# Mutations in a minibinder against a Vibrionaceae DUF968 domain-containing protein

The target was a DUF968 domain-containing protein from Vibrionaceae.

Target sequence: MRMIVSKISDELITEKAKLEWLAYWRHFSTVKHRLCCEANCTAEHDYGVLVRKDGEERKVFVVPLCKAHSDNLERLEVSDGTEIISADLTL

Starting binder sequence: SLSEEEKKIMEKVYEKVSEILKKYGLKELEEKLKEGLKKGKHFALIVPQLKAALIKLGKDEKAKKAAKELAKVFEESFEETQKIIEKILNQ

Folding the sequences together gives this model.
């Protein structure tokens, strides 16, 4: 089953916020590589991007993306082995 | 673990955040922040999750106003808090 995510757009999503979410994703991820998570992308990631997963509209997650995919795609397929990390305030 | 100075920085930012959440009637978010701090959650985990929570409320006018005021708090405290965030997230 392919995992599809949709980017969340908001005026609060600044470059600083995306860098902060990238550090957040790296903190929890068990994967060491620095690759963009778009299924067909070979670039390194630049940003952590807030997304919703298809079928889980109440939850928000962070995924790592290169600048191009961070800026340009609303909806994307996540590569196999990518961990999506919860950003919900559930501590 | 955080130094006493780092803990004071986190508490001051938390108090400003709590005041803004109360001002705009965002009680559930304020209560979750209090719970996280009482459980010893690091500041670095709370801020990204709070930003995501405000974005989830996106169309709520109270949440938009709170987010604008919170953005000012985060910007004003950026230099002090960024190093604390990096310290925790790089562990």
């Amino acid at each position: 089953m392919r995992m599809i995510v949709s980017k969340i757009s908001d005026e609060l999503i600044t470059e600083k916020a995306k860098l902060e979410w990238l550090a957040y994703w790296r903190h929890f991820s068990t994967v060491k590589h620095r690759l963009c998570c778009e299924a067909n992308c070979t670039a390194e990631h630049d940003y952590g991007v807030l997304v919703r997963k298809d079928g889980e509209e109440r939850k928000v997650f962070v995924v790592p993306l290169c600048k191009a995919h961070s800026d340009n795609l609303e909806r994307l397929e996540v590569s196999d082995g990518t961990e999506i990390i919860s950003a919900d305030l559930t501590l | 673990s955080l130094s006493e100075e780092e803990k004071k920085i986190m508490e001051k930012v938390y108090e400003k955040v709590s005041e803004i959440l109360k001002k705009y009637g965002l009680k559930e978010l304020e209560e979750k922040l209090k719970e996280g701090l009482k459980k010893g959650k690091h500041f670095a985990l709370i801020v990204p999750q709070l930003k995501a929570a405000l974005i989830k409320l996106g169309k709520d006018e109270k949440a938009k106003k709170a987010a604008k005021e919170l953005a000012k708090v985060f910007e004003e405290s950026f230099e002090e808090t960024q190093k604390i965030i990096e310290k925790i997230l790089n562990q």

All structures and binding effects were predicted computationally, and none was measured.

## His29, Asn68 and Pro75

The first binder mutant carried histidine in place of Leu29, asparagine in place of Lys68 and proline in place of Glu75. In the starting design, the initial reference, Leu29 grazed target Leu89, Lys68 grazed target Glu11, and Glu75 formed a salt bridge with target Lys16.

The predicted effect was strongly negative, and no reliable complex emerged. Proline may have disrupted the binder's fourth helix, although it was not tested alone.

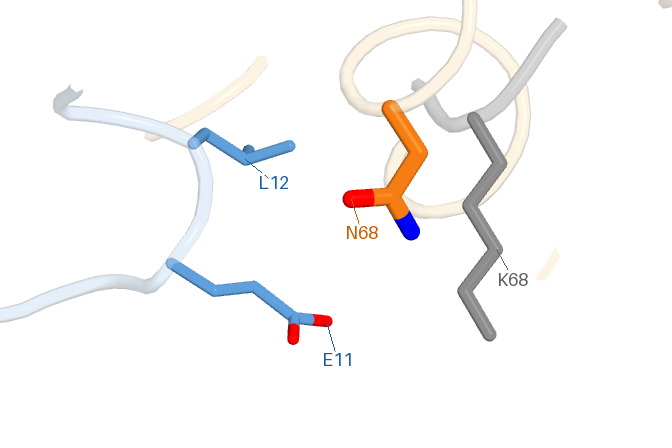
Asparagine (orange) in place of Lys68 (gray), with target Glu11 and Leu12 (blue). Throughout, dashed lines are the polar contacts of just the one model drawn; a bond that most other predictions lack is treated as absent in the text.

## Arg47, Arg51 and Tyr78

This mutant had arginine in place of both Val47 and Lys51 on helix 3, and tyrosine in place of Phe78 on helix 4. Val47 had brushed target Glu20, Lys51 had formed a salt bridge with it, and Phe78 had rested against target Lys16.

The predicted effect was large and positive, and the mutant became the reference. Both arginines formed salt bridges with target Glu20, and Arg51 also lay against target Ala17 and Trp21. Tyr78 kept its predecessor's contact. Arginine plausibly suited this patch by pairing with the acid while offering a broad surface to the tryptophan, but no single mutation could be credited.

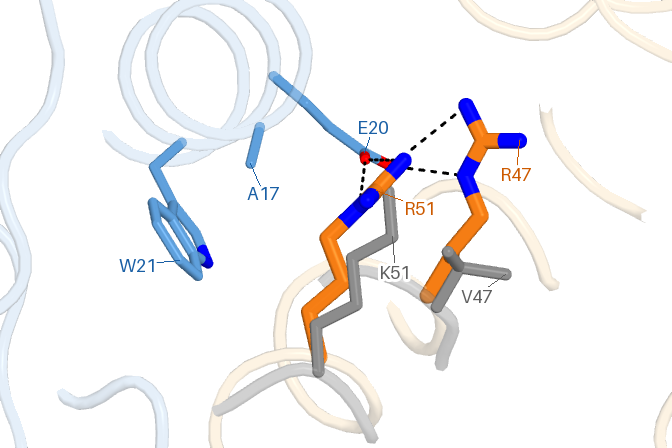
Arginine in place of Lys51 and Val47, with target Ala17, Glu20 and Trp21.

## Glu42, Tyr51 and Arg53

Helix 3 received glutamate in place of His42, tyrosine in place of Arg51 and arginine in place of Ala53. His42 had lacked a stable partner, Arg51 had engaged target Ala17, Glu20 and Trp21, and Ala53 had touched target Leu89.

A strongly negative predicted effect left the reference unchanged. Glu42 found no steady partner, while Arg53 formed a salt bridge with target Asp88 and a hydrogen bond to the target's Leu91 backbone. Tyr51 retained only target Trp21, a loss that may have outweighed those gains.

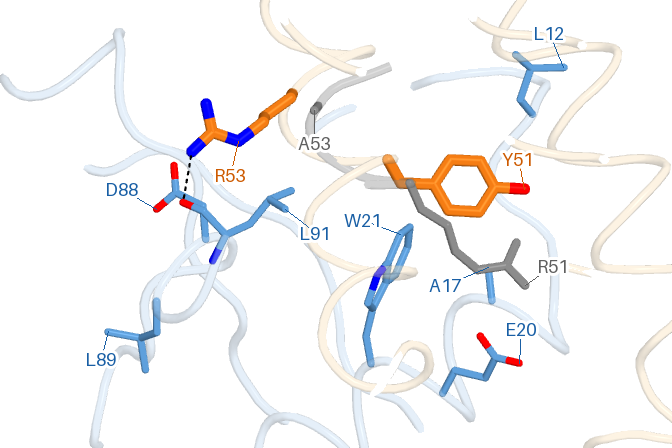
Tyrosine in place of Arg51 and arginine in place of Ala53, with target Glu20, Trp21, Asp88 and Leu91.

## Ile29, Val46 and Lys89

The mutations were isoleucine in place of Leu29, valine in place of Ile46 and lysine in place of binder Leu89. The first two positions had skimmed target Leu89. The binder's own Leu89, on helix 4, had packed against target Ala23 and His27, with a backbone hydrogen bond to the latter.

The predicted effect was negative by a wide margin. Ile29 settled against target Leu89 and Val46 grazed target Leu91, but Lys89 kept only faint contact with target Ala23. Exchanging leucine for a charged side chain probably loosened a hydrophobic anchor.

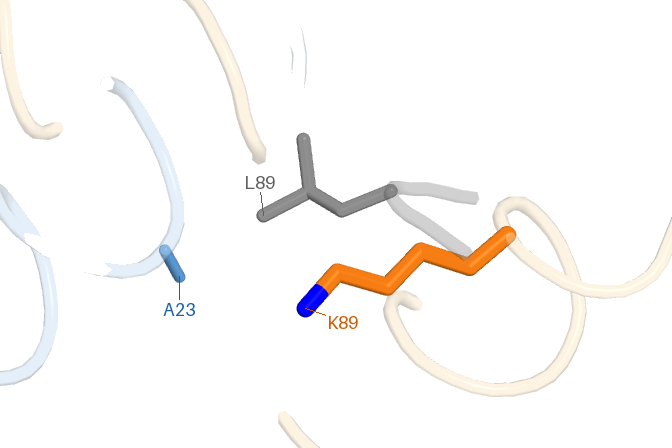
Lysine in place of binder Leu89 near target Ala23, with the old binder superimposed on the new pose.

## Phe32, Leu46 and Thr51

This mutant combined phenylalanine in place of Lys32, leucine in place of Ile46 and threonine in place of Arg51. Lys32 and, marginally, Ile46 had contacted target Leu89, while Arg51 had spanned target Ala17, Glu20 and Trp21.

Their joint predicted effect was strongly negative. Phe32 covered target Leu89 and Leu91, and Leu46 brushed the latter. Thr51 met target Leu12 and Trp21 but offered no salt bridge. Binder Pro48 and Gln49 lost hydrogen bonds to target Trp21 and Tyr24, respectively, suggesting that helix 3 sat less favorably.

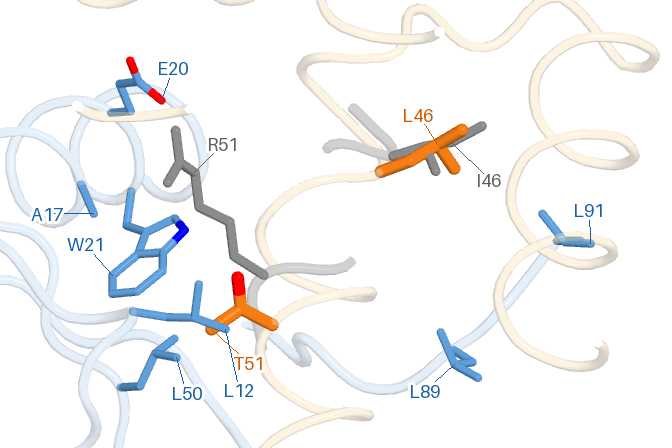
Threonine in place of Arg51 and leucine in place of Ile46, with target Leu12, Glu20, Trp21 and Leu91.

## Lys44, Tyr51 and Val75

Lysine stood in place of Ala44, tyrosine in place of Arg51 and valine in place of Glu75. Ala44 had just reached target Glu20, while Arg51 and Glu75 had formed salt bridges with target Glu20 and Lys16, respectively.

The predicted effect was large and negative, and the binder could not be placed with confidence. Removing both charge pairs together was a plausible cause.

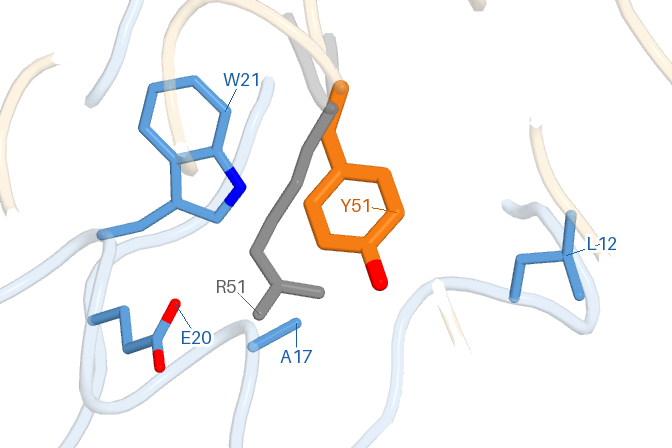
Tyrosine in place of Arg51, with target Leu12, Ala17, Glu20 and Trp21.

## Asp44, His45 and Lys49

Helix 3 took aspartate in place of Ala44, histidine in place of Leu45 and lysine in place of Gln49. Ala44 had bordered target Glu20, Leu45 had leaned on target His27 and Phe28, and Gln49 had hydrogen-bonded to the target's Tyr24 and Asp88 backbone.

Here the predicted effect was strongly negative, with no dependable binding geometry. Aspartate may have repelled target Glu20, and histidine may have been too polar for the aromatic patch.

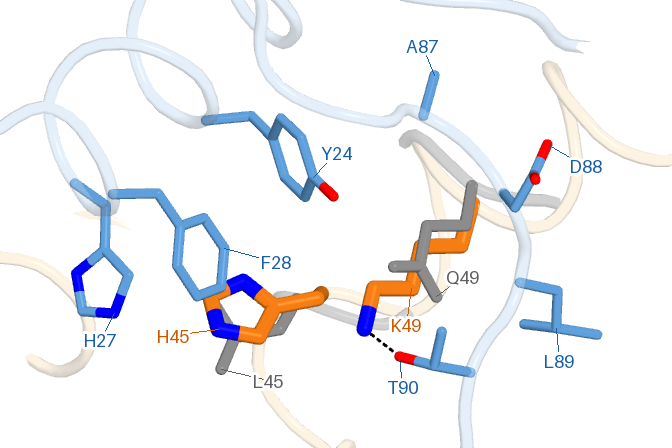
Lysine in place of Gln49 and histidine in place of Leu45, with target Tyr24, His27, Phe28 and Asp88.

## Glu42, Phe45 and Arg53

This mutant carried glutamate in place of His42, phenylalanine in place of Leu45 and arginine in place of Ala53. His42 had made no lasting contact, Leu45 had met target His27 and Phe28, and Ala53 had met target Leu89.

The predicted effect was positive, and all three mutations entered the reference. Phe45 spread across target Ala23, Tyr24, His27 and Phe28, a surface likely to suit an aromatic ring. Glu42 reached target Phe28 and Thr90, and Arg53 again bonded to the target's Asp88 and Leu91 backbone. Because Glu42 and Arg53 had also accompanied Tyr51, the different outcome pointed to keeping Arg51, gaining Phe45, or both.

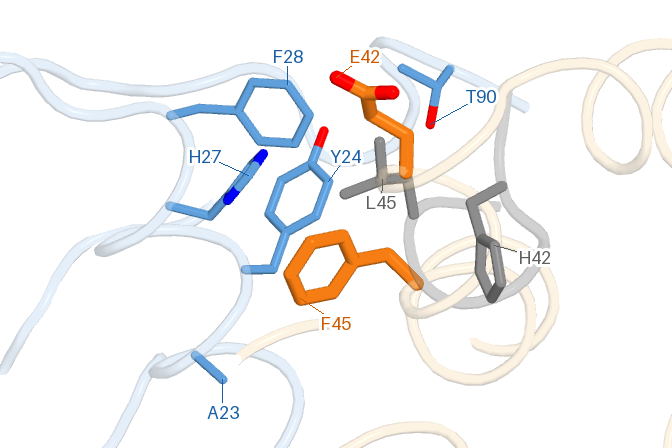
Phenylalanine in place of Leu45 and glutamate in place of His42, with target Tyr24, His27, Phe28 and Thr90.

## Leu49, Pro51 and Phe78

The mutations were leucine in place of Gln49, proline in place of Arg51 and phenylalanine in place of Tyr78. In the new reference, Gln49 hydrogen-bonded to the target backbone from Leu89 to Leu91, Arg51 touched target Ala17 and Trp21, and Tyr78 touched target Lys16.

A large negative effect was predicted, and the binder's position was uncertain. Leucine could not reproduce glutamine's side-chain hydrogen bonds, and proline probably distorted helix 3.

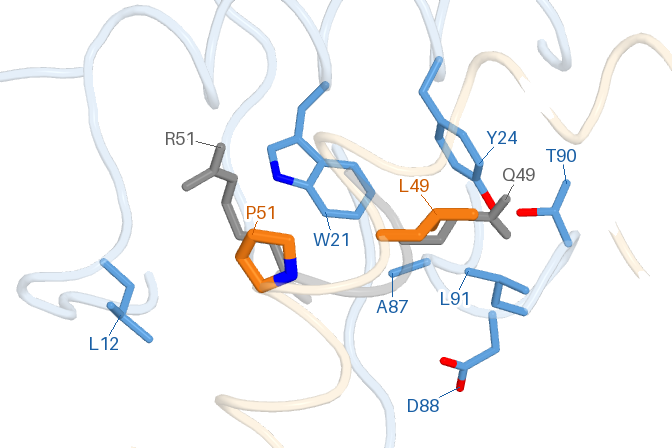
Leucine in place of Gln49 and proline in place of Arg51, with target Trp21, Tyr24, Thr90 and Leu91.

## Val42, Thr47 and Val55

Valine stood in place of both Glu42 and Ile55, and threonine in place of Arg47. Glu42 had contacted target Phe28 and Thr90, Arg47 had paired with target Glu20, and Ile55 had nestled among target Asp10, Leu12, Ile13 and Trp21.

The predicted effect proved strongly negative. Val42 made only glancing contacts, Thr47 touched target Glu20 without a salt bridge, and Val55 missed target Ile13 and Trp21. The shorter side chains apparently filled the interface less well.

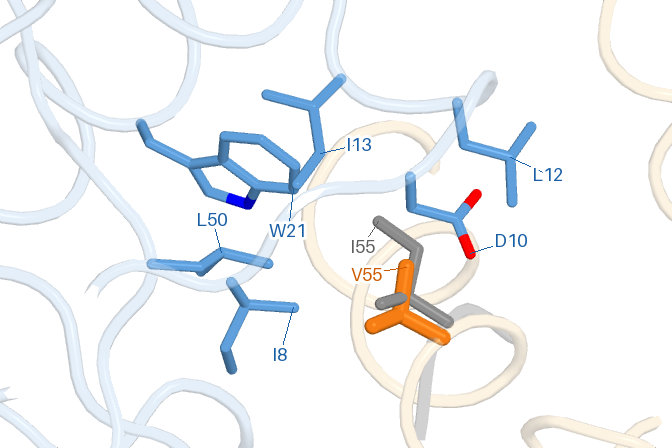
Valine in place of Ile55, with target Asp10, Leu12, Ile13 and Trp21.

## Val45, Lys55 and Glu67

This mutant had valine in place of Phe45, lysine in place of Ile55 and glutamate in place of Ala67. Phe45 had covered the target's aromatic patch, while Ile55 and Ala67 had both adjoined target Leu12.

Its predicted effect was large and negative, and no trustworthy complex was obtained. Likely causes were reduced aromatic packing and the cost of burying charges against a mostly hydrophobic surface.

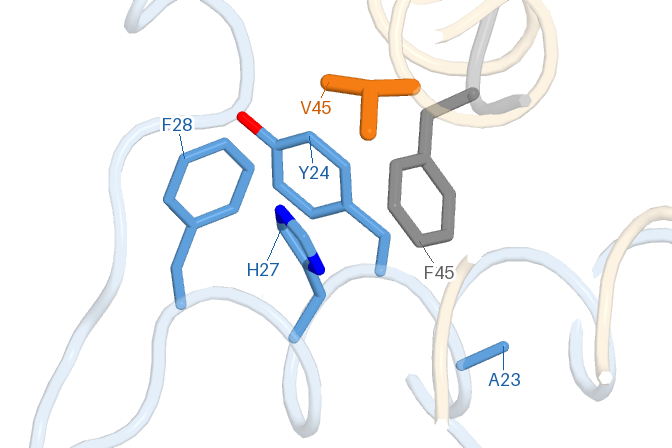
Valine in place of Phe45, with target Ala23, Tyr24, His27 and Phe28.

## Gln46, Lys51 and Arg52

Helix 3 received glutamine in place of Ile46, lysine in place of Arg51 and arginine in place of Ala52. Ile46 had grazed target Leu91, Arg51 had lain on target Ala17 and Trp21, and Ala52 had abutted target Leu50.

The combination had a strongly negative predicted effect. Gln46 stayed peripheral, and Lys51 made only light contacts. Arg52 gained packing and a salt bridge with target Asp88, yet binder Phe45 and Gln49 lost target Phe28 and Tyr24, respectively. Its bulk may have displaced the helix.

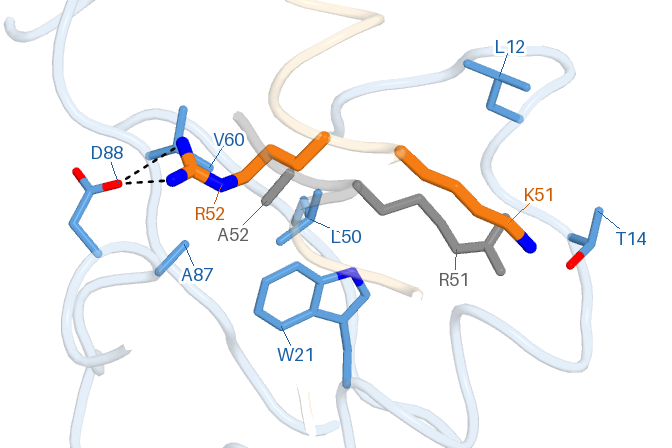
Arginine in place of Ala52 and lysine in place of Arg51, with target Trp21, Leu50, Ala87 and Asp88.

## Asp6, Ala56 and Leu71

The mutations were aspartate in place of Glu6, alanine in place of Lys56 and leucine in place of Ala71. Only Lys56 had consistently engaged the target, touching its Val60 and hydrogen-bonding to its Arg58 backbone.

A positive predicted effect made this mutant the reference. Asp6 remained outside the interface and Ala56 gave up the hydrogen bond, but Leu71, on helix 4, packed against target Leu12. Binder Arg51 also engaged that leucine and its backbone, and Ile55 reached target Leu50. Better hydrophobic burial may have explained the gain, although the mutations were not separated.

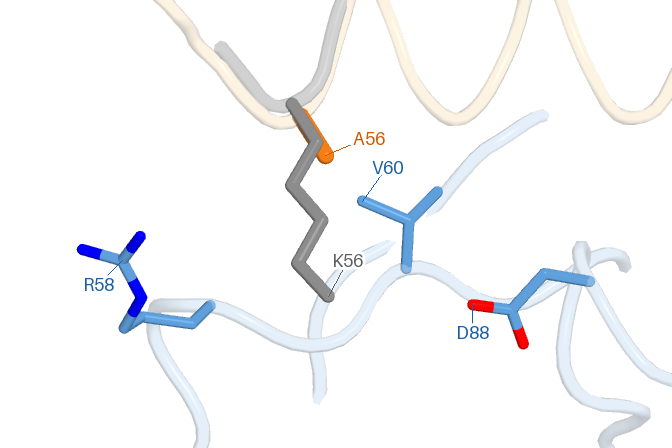
Alanine in place of Lys56, with target Arg58, Val60 and Asp88.

## His47, Arg49 and Gly56

Histidine stood in place of Arg47, arginine in place of Gln49 and glycine in place of Ala56. Arg47 had paired with target Glu20, Gln49 had hydrogen-bonded along the target's C-terminal tail, and Ala56 had skimmed target Arg58 and Val60.

The predicted effect was strongly negative. His47 lost the salt bridge, Arg49 met target Tyr24 and Leu89 without hydrogen bonds, and Gly56 remained marginal. Binder Glu42 and Arg53 also lost tail contacts, suggesting a wider disturbance there.

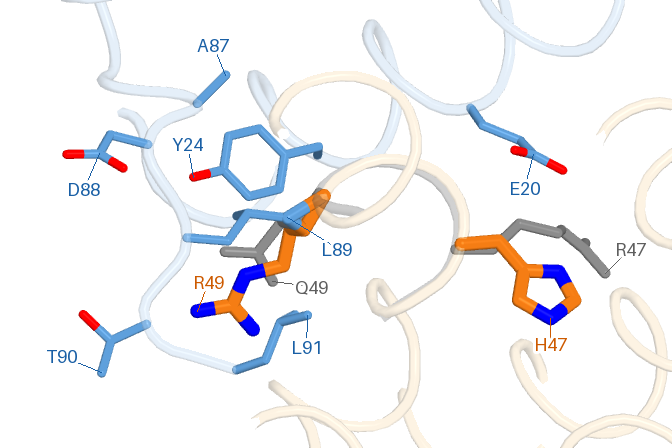
Arginine in place of Gln49 and histidine in place of Arg47, with target Glu20, Tyr24 and Ala87 to Leu91.

## Asn42, Val51 and His55

This mutant combined asparagine in place of Glu42, valine in place of Arg51 and histidine in place of Ile55. Glu42 had touched target Thr90, while Arg51 and Ile55 had shared the surface around target Leu12 and Trp21.

The effect was predicted to be large and negative, with no convincing placement of the binder. Valine probably lacked arginine's reach, and histidine likely fitted the hydrophobic site poorly.

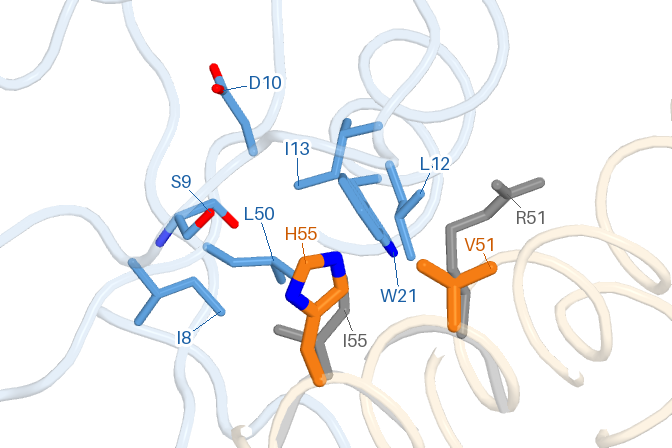
Histidine in place of Ile55 and valine in place of Arg51, with target Leu12, Ile13, Trp21 and Leu50.

## Val33, Gln39 and Trp49

The mutations were valine in place of Leu33, glutamine in place of Lys39 and tryptophan in place of Gln49. Leu33 and Lys39 had brushed target Leu91 and Thr90, respectively, on the tail to which Gln49 hydrogen-bonded.

The predicted effect was negative, and the reference stood. Val33 and Gln39 made no stable contacts. Trp49 lay against target Asp88 and Leu91, but this packing apparently did not replace glutamine's hydrogen bonds.

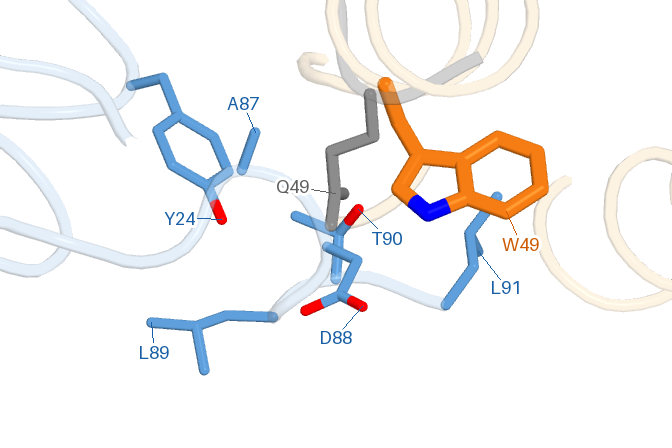
Tryptophan in place of Gln49, with target Tyr24 and Ala87 to Leu91.

## The resulting design and the target's preferences

The best design carried Asp6, Glu42, Phe45, Arg47, Arg51, Arg53, Ala56, Leu71 and Tyr78. Relative to the start, their combined predicted effect was strongly positive, and the interface was modelled with confidence.

Final binder sequence: SLSEEDKKIMEKVYEKVSEILKKYGLKELEEKLKEGLKKGKEFAFIRPQLRARLIALGKDEKAKKAAKELLKVFEESYEETQKIIEKILNQ

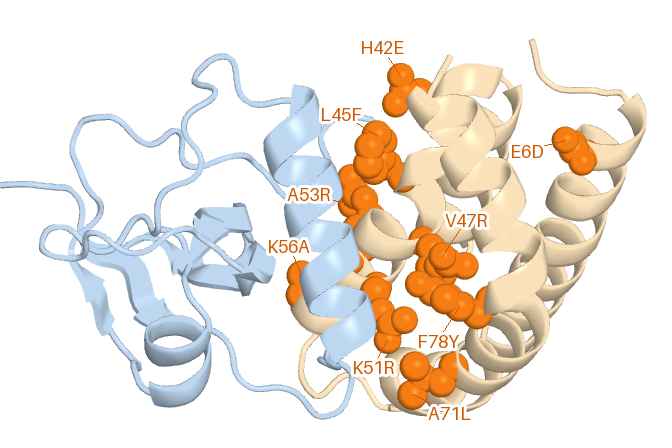
The final complex, with the target in pale blue, the binder in pale orange and side chains that differ from the start as orange spheres.

The predictions favored an interface carried by binder helix 3. Its packing came from an aromatic ring at position 45 against target Tyr24, His27 and Phe28, a small residue at 52 against target Leu50, and isoleucine at 55 among target Leu12, Ile13 and Trp21. Its favored polar residues were arginine at 47 for target Glu20, glutamine at 49 for the target's tail backbone, and arginine at 51 for target Leu12, Ala17 and Trp21. Binder Glu42 and Arg53 added tail contacts, while Leu71 and Tyr78 gave support at target Leu12 and Lys16.

Because mutations came in groups, these preferences remained inferences. On the binder, the predictions argued against new prolines within helices, shorter side chains at 45, 47, 51 or 55, polar residues at 55, bulk at 52, lysine at 89, and every tested replacement of Gln49.